# Mutating a nanobody against a YbjN domain-containing protein

The target is a YbjN domain-containing protein from Mycobacterium parmense: MCAGLIERYMSTCGLRYVRGEHEGEYFGVASVRARRLHVHLELSASFGDVLIMHVTPACTFPVADRARLARFADAWNRQDHHVTAIVHDCSDARRIGICARRSGWIRDDLSLEEFASAADSTVADAIDLFAELISIIEIPSAAHPLLRDAG

The starting nanobody, numbered sequentially like the target, is: QVQLQESGGGLVQAGGSLRLSCAASERSFKHYAMGWFRQGPGKEREFAAAISWDGDKTYYADSVKGRFTISRDNDKNTVYLQMNSLKPDDTAVYYCAARLFLDLEDPDEPSRYIYWGQGTQVTVSS

Modelled complex:
Amino acid sequence: MCAGLIERYMSTCGLRYVRGEHEGEYFGVASVRARRLHVHLELSASFGDVLIMHVTPACTFPVADRARLARFADAWNRQDHHVTAIVHDCSDARRIGICARRSGWIRDDLSLEEFASAADSTVADAIDLFAELISIIEIPSAAHPLLRDAG
Amino acid sequence: QVQLQESGGGLVQAGGSLRLSCAASERSFKHYAMGWFRQGPGKEREFAAAISWDGDKTYYADSVKGRFTISRDNDKNTVYLQMNSLKPDDTAVYYCAARLFLDLEDPDEPSRYIYWGQGTQVTVSS
């Protein structure tokens, strides 16, 4: 059972989080260079714990950008990264989103360091993904806090 | 996997200088904040210095301020501690530590750092 390990990781990193609907599910917000990332962590209970992570910027895009986002995600996904870029629908049909996803097997006896290594690399690659995205797509900085340059 | 390896320790006369290095194995090193901690004989581990991911912010314990300088080279995945005007009280095992840079709160708190090297001994003789 790795749910306590996820809580230790999020607390150590200063991630504010809430528990989700089921055990092993967590939603957190990371503040990174005055940008916000939404982090979803979930343990699958089916096969000795698969960790699923989604990192999402605090912004969405007009649905008209779908083809451009899909080409960007395809290009990213052809490279050797820790995360997969996923273009997804939003509840507002006029909007479309993109997230970074990683999944992998974890052992019940992982140390905090071992767990953090996978989680940190996921967040780090997500930051790189979203930084590259901003260079390609014009986005009003005031409307998208994650994509606004803080520094 | 983030693995940290310190080097550059040794024996030095009081008033002398040493430069410690800490090499990191992680390709995303540029996203990590780094710290140096030390543990003297019979003492608790204490903060020495920390540096933000981009090098823009540095932090020092009062006991080393003005004598120690932390720096980093992200192209070499390496952080350095330049130690000048060494005193016998600086004798300790020096540990390199890393954390993901999620706004560098409490840079002097060891429990905020997840990844630790094995340490390098610095001995300052009188």

Every structure and binding change described here is a computational prediction, not a laboratory observation.

## 1. L100Y

What is the binding outcome of L100Y, in the binder's CDR3?

Result: A large predicted reduction, so the starting design remains the running best.

Leucine rests against target D120 and V123. Tyrosine keeps that footing, reaches target A124 and hydrogen-bonds to its backbone. These added contacts do not explain the loss, though the larger ring may be hard to accommodate against this helix.

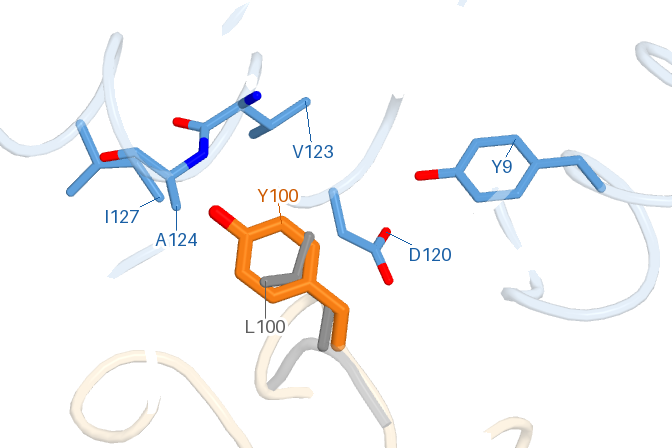
L100Y near target D120, V123 and A124, with the old side chain gray, the new one orange and target residues blue. Here and below, any dashes link polar atoms that lie close in one sampled model; only those that persist from model to model count as bonds in the text.

## 2. I114Y

Should the CDR3 mutation I114Y go into an affinity-maturation round?

Result: Optional; predicted binding seems unaffected, and I114 stays.

Isoleucine lies against target Y9, T12, E113 and A116. Tyrosine gives up E113, adds target C13 and L112, and hydrogen-bonds to the backbone of Y9 and C13. This patch between helices apparently accepts either bulky side chain, with no reward for the extra bonds.

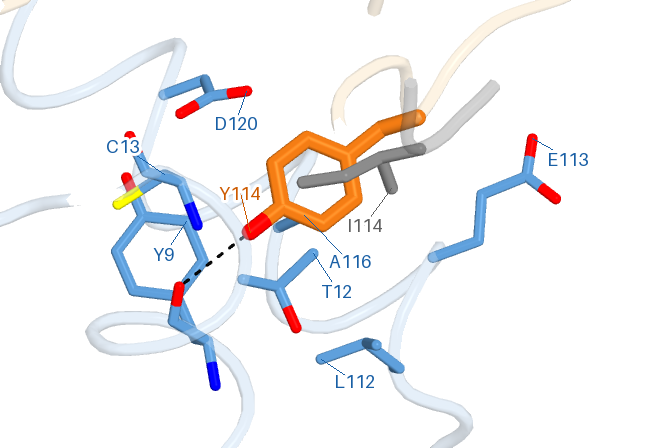
I114Y beside target Y9, T12, C13, L112, E113 and A116.

## 3. Y32P

What is the net effect on binding when the running best takes Y32P in CDR1?

Result: A predicted net loss, and the mutant is set aside.

Tyrosine leans on target D120, whereas proline makes no lasting contact. Next door, binder H31 loses its contact with target A124 and its hydrogen bond to target D128. Proline restricts the backbone, so it may shift its neighbor out of position.

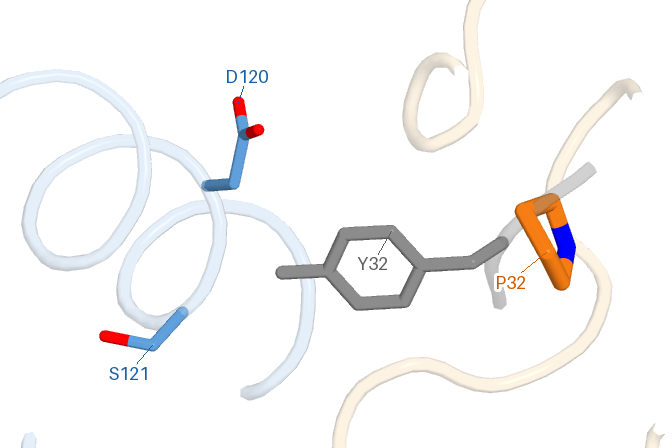
Y32P with target D120 and S121.

## 4. S111N

Does S111N, in CDR3, impair binding to the target?

Result: No, it improves predicted binding, and this mutant becomes the running best.

Serine and asparagine both only graze target T12, and no contact changes elsewhere. The contacts therefore leave the gain unexplained. An effect on the loop's own shape is one possibility.

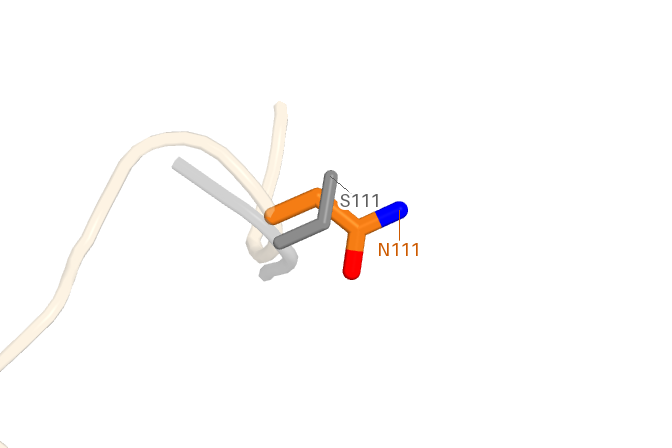
S111N on the binder, with no target residue near enough to draw.

## 5. R27G

Would the binder, now carrying N111, bind better or worse after R27G in CDR1?

Result: Worse, according to the prediction, so R27 stays.

Arginine touches and hydrogen-bonds to H82 in a target loop, and glycine has no side chain to do so. Binder F101 also loses touch with target L15 and A30. The cost may come from these losses or from a more flexible CDR1.

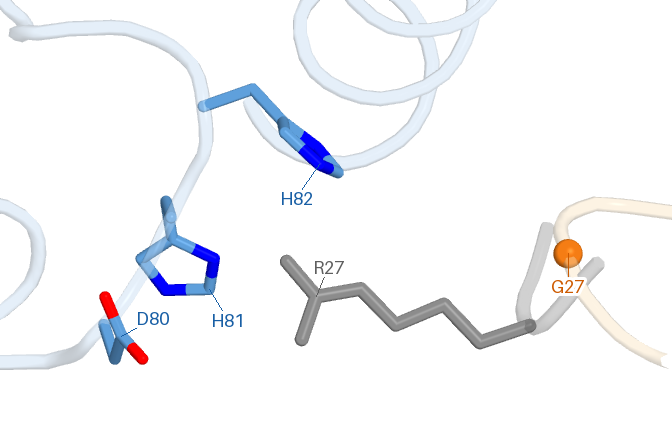
R27G beside target D80, H81 and H82.

## 6. S28T

Up, down or flat: how does the CDR1 mutation S28T affect binding?

Result: Flat in the prediction, and the running best is unchanged.

Serine skims target A124 and D125, while threonine, with its extra methyl group, settles against A124. Elsewhere, binder R27 gains a salt bridge to target D125, but binder F101 loses target L15, A30 and V32. Such gains and losses may cancel.

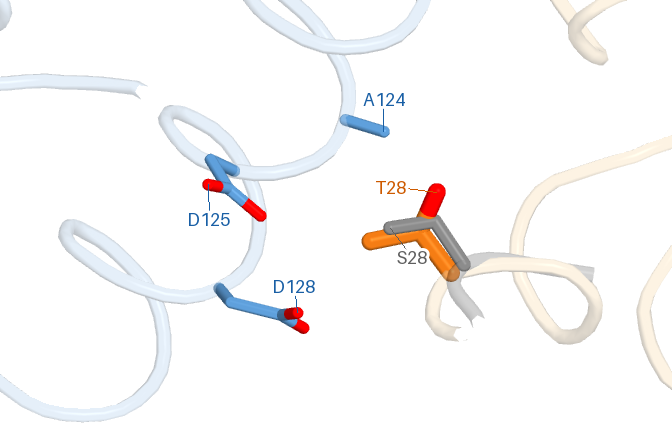
S28T with target A124, D125 and D128.

## 7. D54M

What is the binding outcome of D54M, in CDR2?

Result: A predicted reduction, so D54 is retained.

Both side chains make only glancing contact with target R33, so direct contacts do not explain the drop. Opposite charges attract without touching, however, and neutral methionine may forfeit aspartate's pull on that arginine.

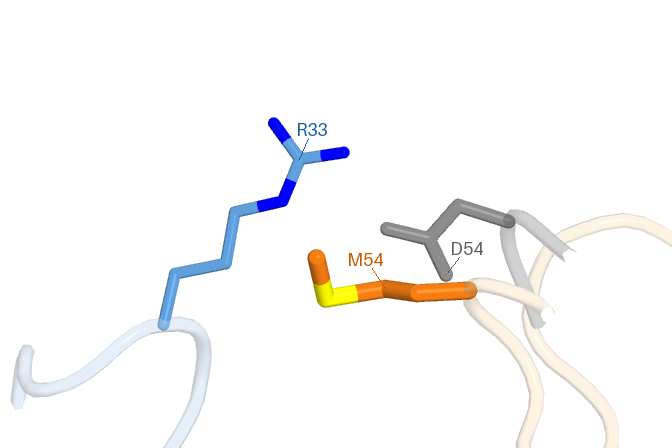
D54M next to target R33.

## 8. Y115M

Should Y115M, at the end of CDR3, go into an affinity-maturation round?

Result: No; it is predicted to undermine binding, and Y115 stays.

Tyrosine lies along a target helix, covering E113, A116, S117 and D120. It hydrogen-bonds to D120 and to the backbone of A116 and S117. Methionine merely brushes D120, which suggests that a flexible, nonpolar chain cannot replace the broad ring and its hydroxyl.

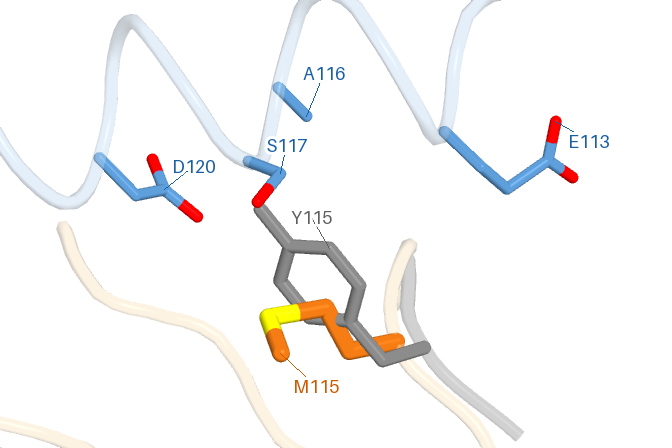
Y115M alongside target E113, A116, S117 and D120.

## 9. Y115L

What is the net effect on binding when the same position is altered to give Y115L?

Result: A computed net loss, leaving the running best as it is.

Leucine touches only target S117 and makes none of tyrosine's hydrogen bonds. New bonds from the backbone of binder V2 to target S117, and from binder R27 to target H81, do not compensate. As with methionine, hydrophobicity alone seems insufficient on this largely polar stretch.

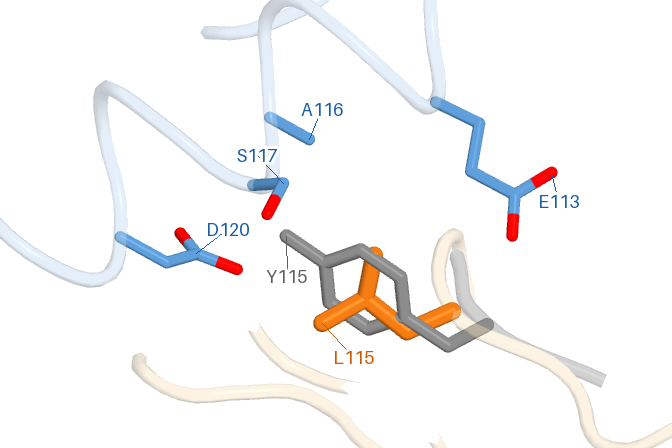
Y115L alongside target E113, A116, S117 and D120.

## 10. L102W

Does the CDR3 mutation L102W impair binding?

Result: No; predicted binding is left about the same, and L102 is kept.

In the running best, this leucine has no persistent target contact. Tryptophan reaches a nonpolar patch formed by target C13, L15, A30 and V123, while binder F101 loses L15 and A30. The neighbors may simply be trading the same surface.

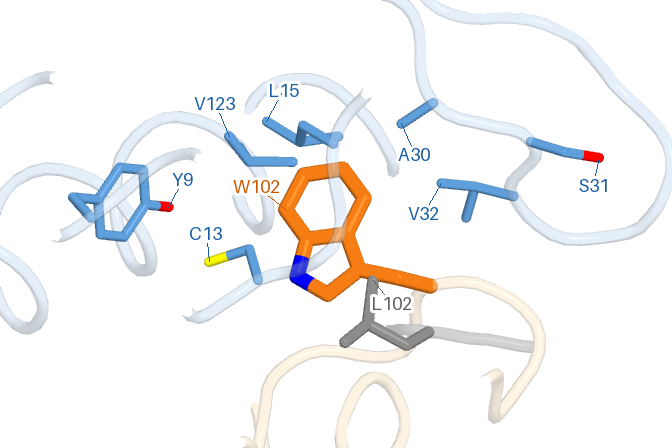
L102W among target C13, L15, A30, V32 and V123.

## 11. H31V

Would the binder bind better or worse after H31V in CDR1?

Result: Far worse, the prediction says, so H31 stays.

Histidine sits against target A124, I127 and D128 and hydrogen-bonds to D128. Valine holds only A124, and binder L100 also loses target V123. A short, nonpolar side chain cannot bond to the carboxylate, and that, with its reduced reach, probably accounts for much of the loss.

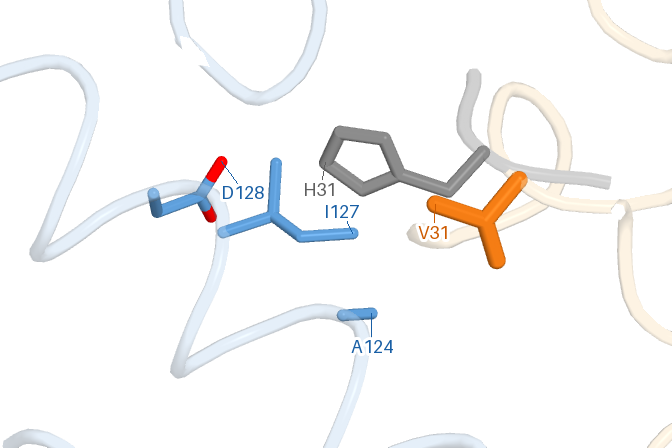
H31V facing target A124, I127 and D128.

## 12. Y32H

Up, down or flat: how does Y32H affect binding?

Result: Down in the prediction, and the mutation is not carried forward.

In the current running best, this CDR1 tyrosine only skirts target D120 and S121. Histidine forms a hydrogen bond to D120, and binder R27 gains a salt bridge to target D125. Neither explains a decline; perhaps tyrosine's larger ring helps support the binder's loops.

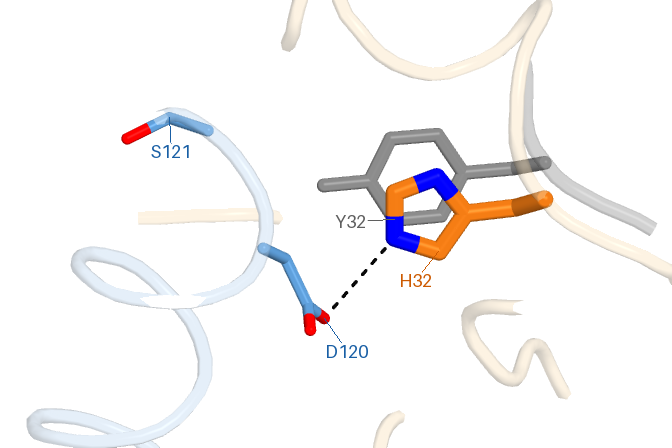
Y32H with target D120 and S121.

## 13. I114G

What is the binding outcome of I114G, in CDR3?

Result: A large predicted reduction, so I114 remains.

Glycine abandons isoleucine's contacts with target Y9, T12 and A116. Binder Y115 also loses target E113 and A116, along with its bond to the backbone of target S117. Since tyrosine is tolerated at position 114, bulk here seems to matter, both for covering the target and for seating Y115.

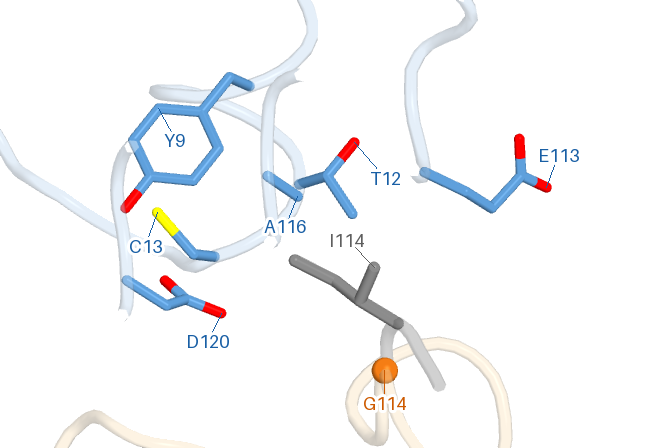
I114G beside target Y9, T12, E113 and A116.

## 14. Y32D

Should the CDR1 mutation Y32D go into an affinity-maturation round?

Result: No; it is expected to weaken binding, and Y32 stays.

Aspartate loses even tyrosine's faint contact with target D120 and S121, and its charge may be unwelcome near D120. Repulsion cannot explain the proline and histidine mutants, though. The more likely common cause is the loss of tyrosine itself.

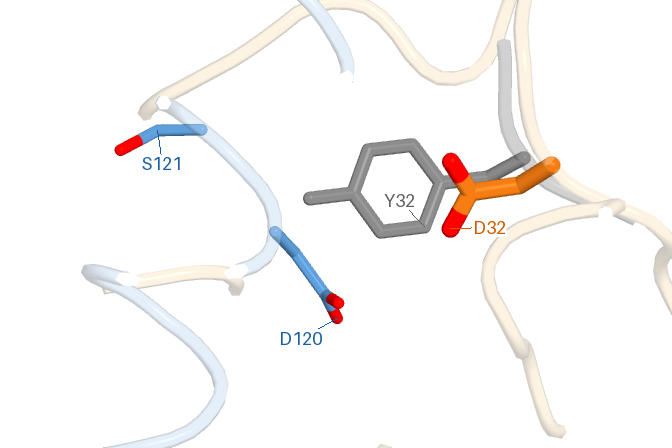
Y32D with target D120 and S121.

## 15. F101D

What is the net effect on binding when the running best takes F101D in CDR3?

Result: A predicted net gain, and this mutant, which also carries N111, becomes the running best.

Phenylalanine covers target L15, A30, V32 and V123. Aspartate gives these up, and its backbone hydrogen-bonds to target R33, whose positive charge may also favor a nearby acid. Binder L102 picks up target L15 and binder R27 gains a salt bridge to target D125, while binder R112 loses its bond to the backbone of target S11. The benefit may come from this wider rearrangement.

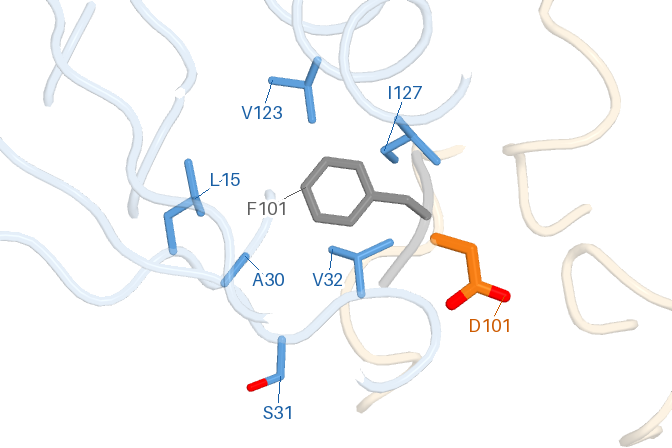
F101D near target L15, A30, V32 and V123.

## 16. R27M

Does R27M, in CDR1, impair binding of the new running best?

Result: No; modelled binding is essentially intact, and R27 is retained.

Arginine here hydrogen-bonds to target H82 and the backbone of target D80, and forms a salt bridge with target D125. Methionine keeps no stable contact, so these polar links appear dispensable, perhaps because water competes for them. Glycine's earlier cost may thus reflect loop flexibility, although that mutant has a different background.

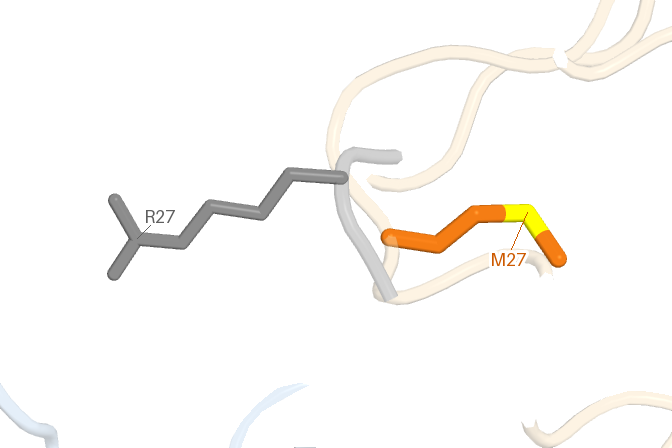
R27M with the old binder laid onto the new pose and no target residue near enough to draw.

## What this target wants from a binder

The best design overall carries S111N and F101D and is predicted to bind far better than the start: QVQLQESGGGLVQAGGSLRLSCAASERSFKHYAMGWFRQGPGKEREFAAAISWDGDKTYYADSVKGRFTISRDNDKNTVYLQMNSLKPDDTAVYYCAARLDLDLEDPDEPNRYIYWGQGTQVTVSS

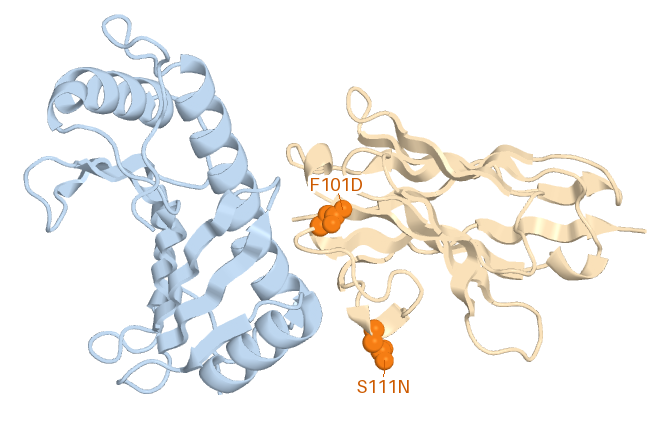
The final complex, with the target pale blue, the binder pale orange and the side chains from S111N and F101D as orange spheres.

The predictions favor a binder that holds the target helix running from E113 to D128. At one end, binder position 114 needs bulk, either isoleucine or tyrosine, and position 115 prefers tyrosine's combination of packing and hydrogen bonding. Farther along, binder L100 fits against target D120 and V123. Binder H31 bonds to target D128, where binder K30, never mutated here, also forms a salt bridge.

Near target R33, the predictions favor aspartate at binder positions 54 and 101 over the hydrophobic alternatives tried. They also prefer tyrosine at binder position 32 and asparagine at 111, despite their light contact. There is latitude for methionine at 27, threonine at 28 and tryptophan at 102, with no predicted gain.

The binder mutations to avoid, on these predictions, are above all L100Y, H31V and I114G, followed by R27G, D54M, methionine or leucine at 115, and proline, histidine or aspartate at 32. Extra contacts alone are a poor guide to better predicted binding against this target.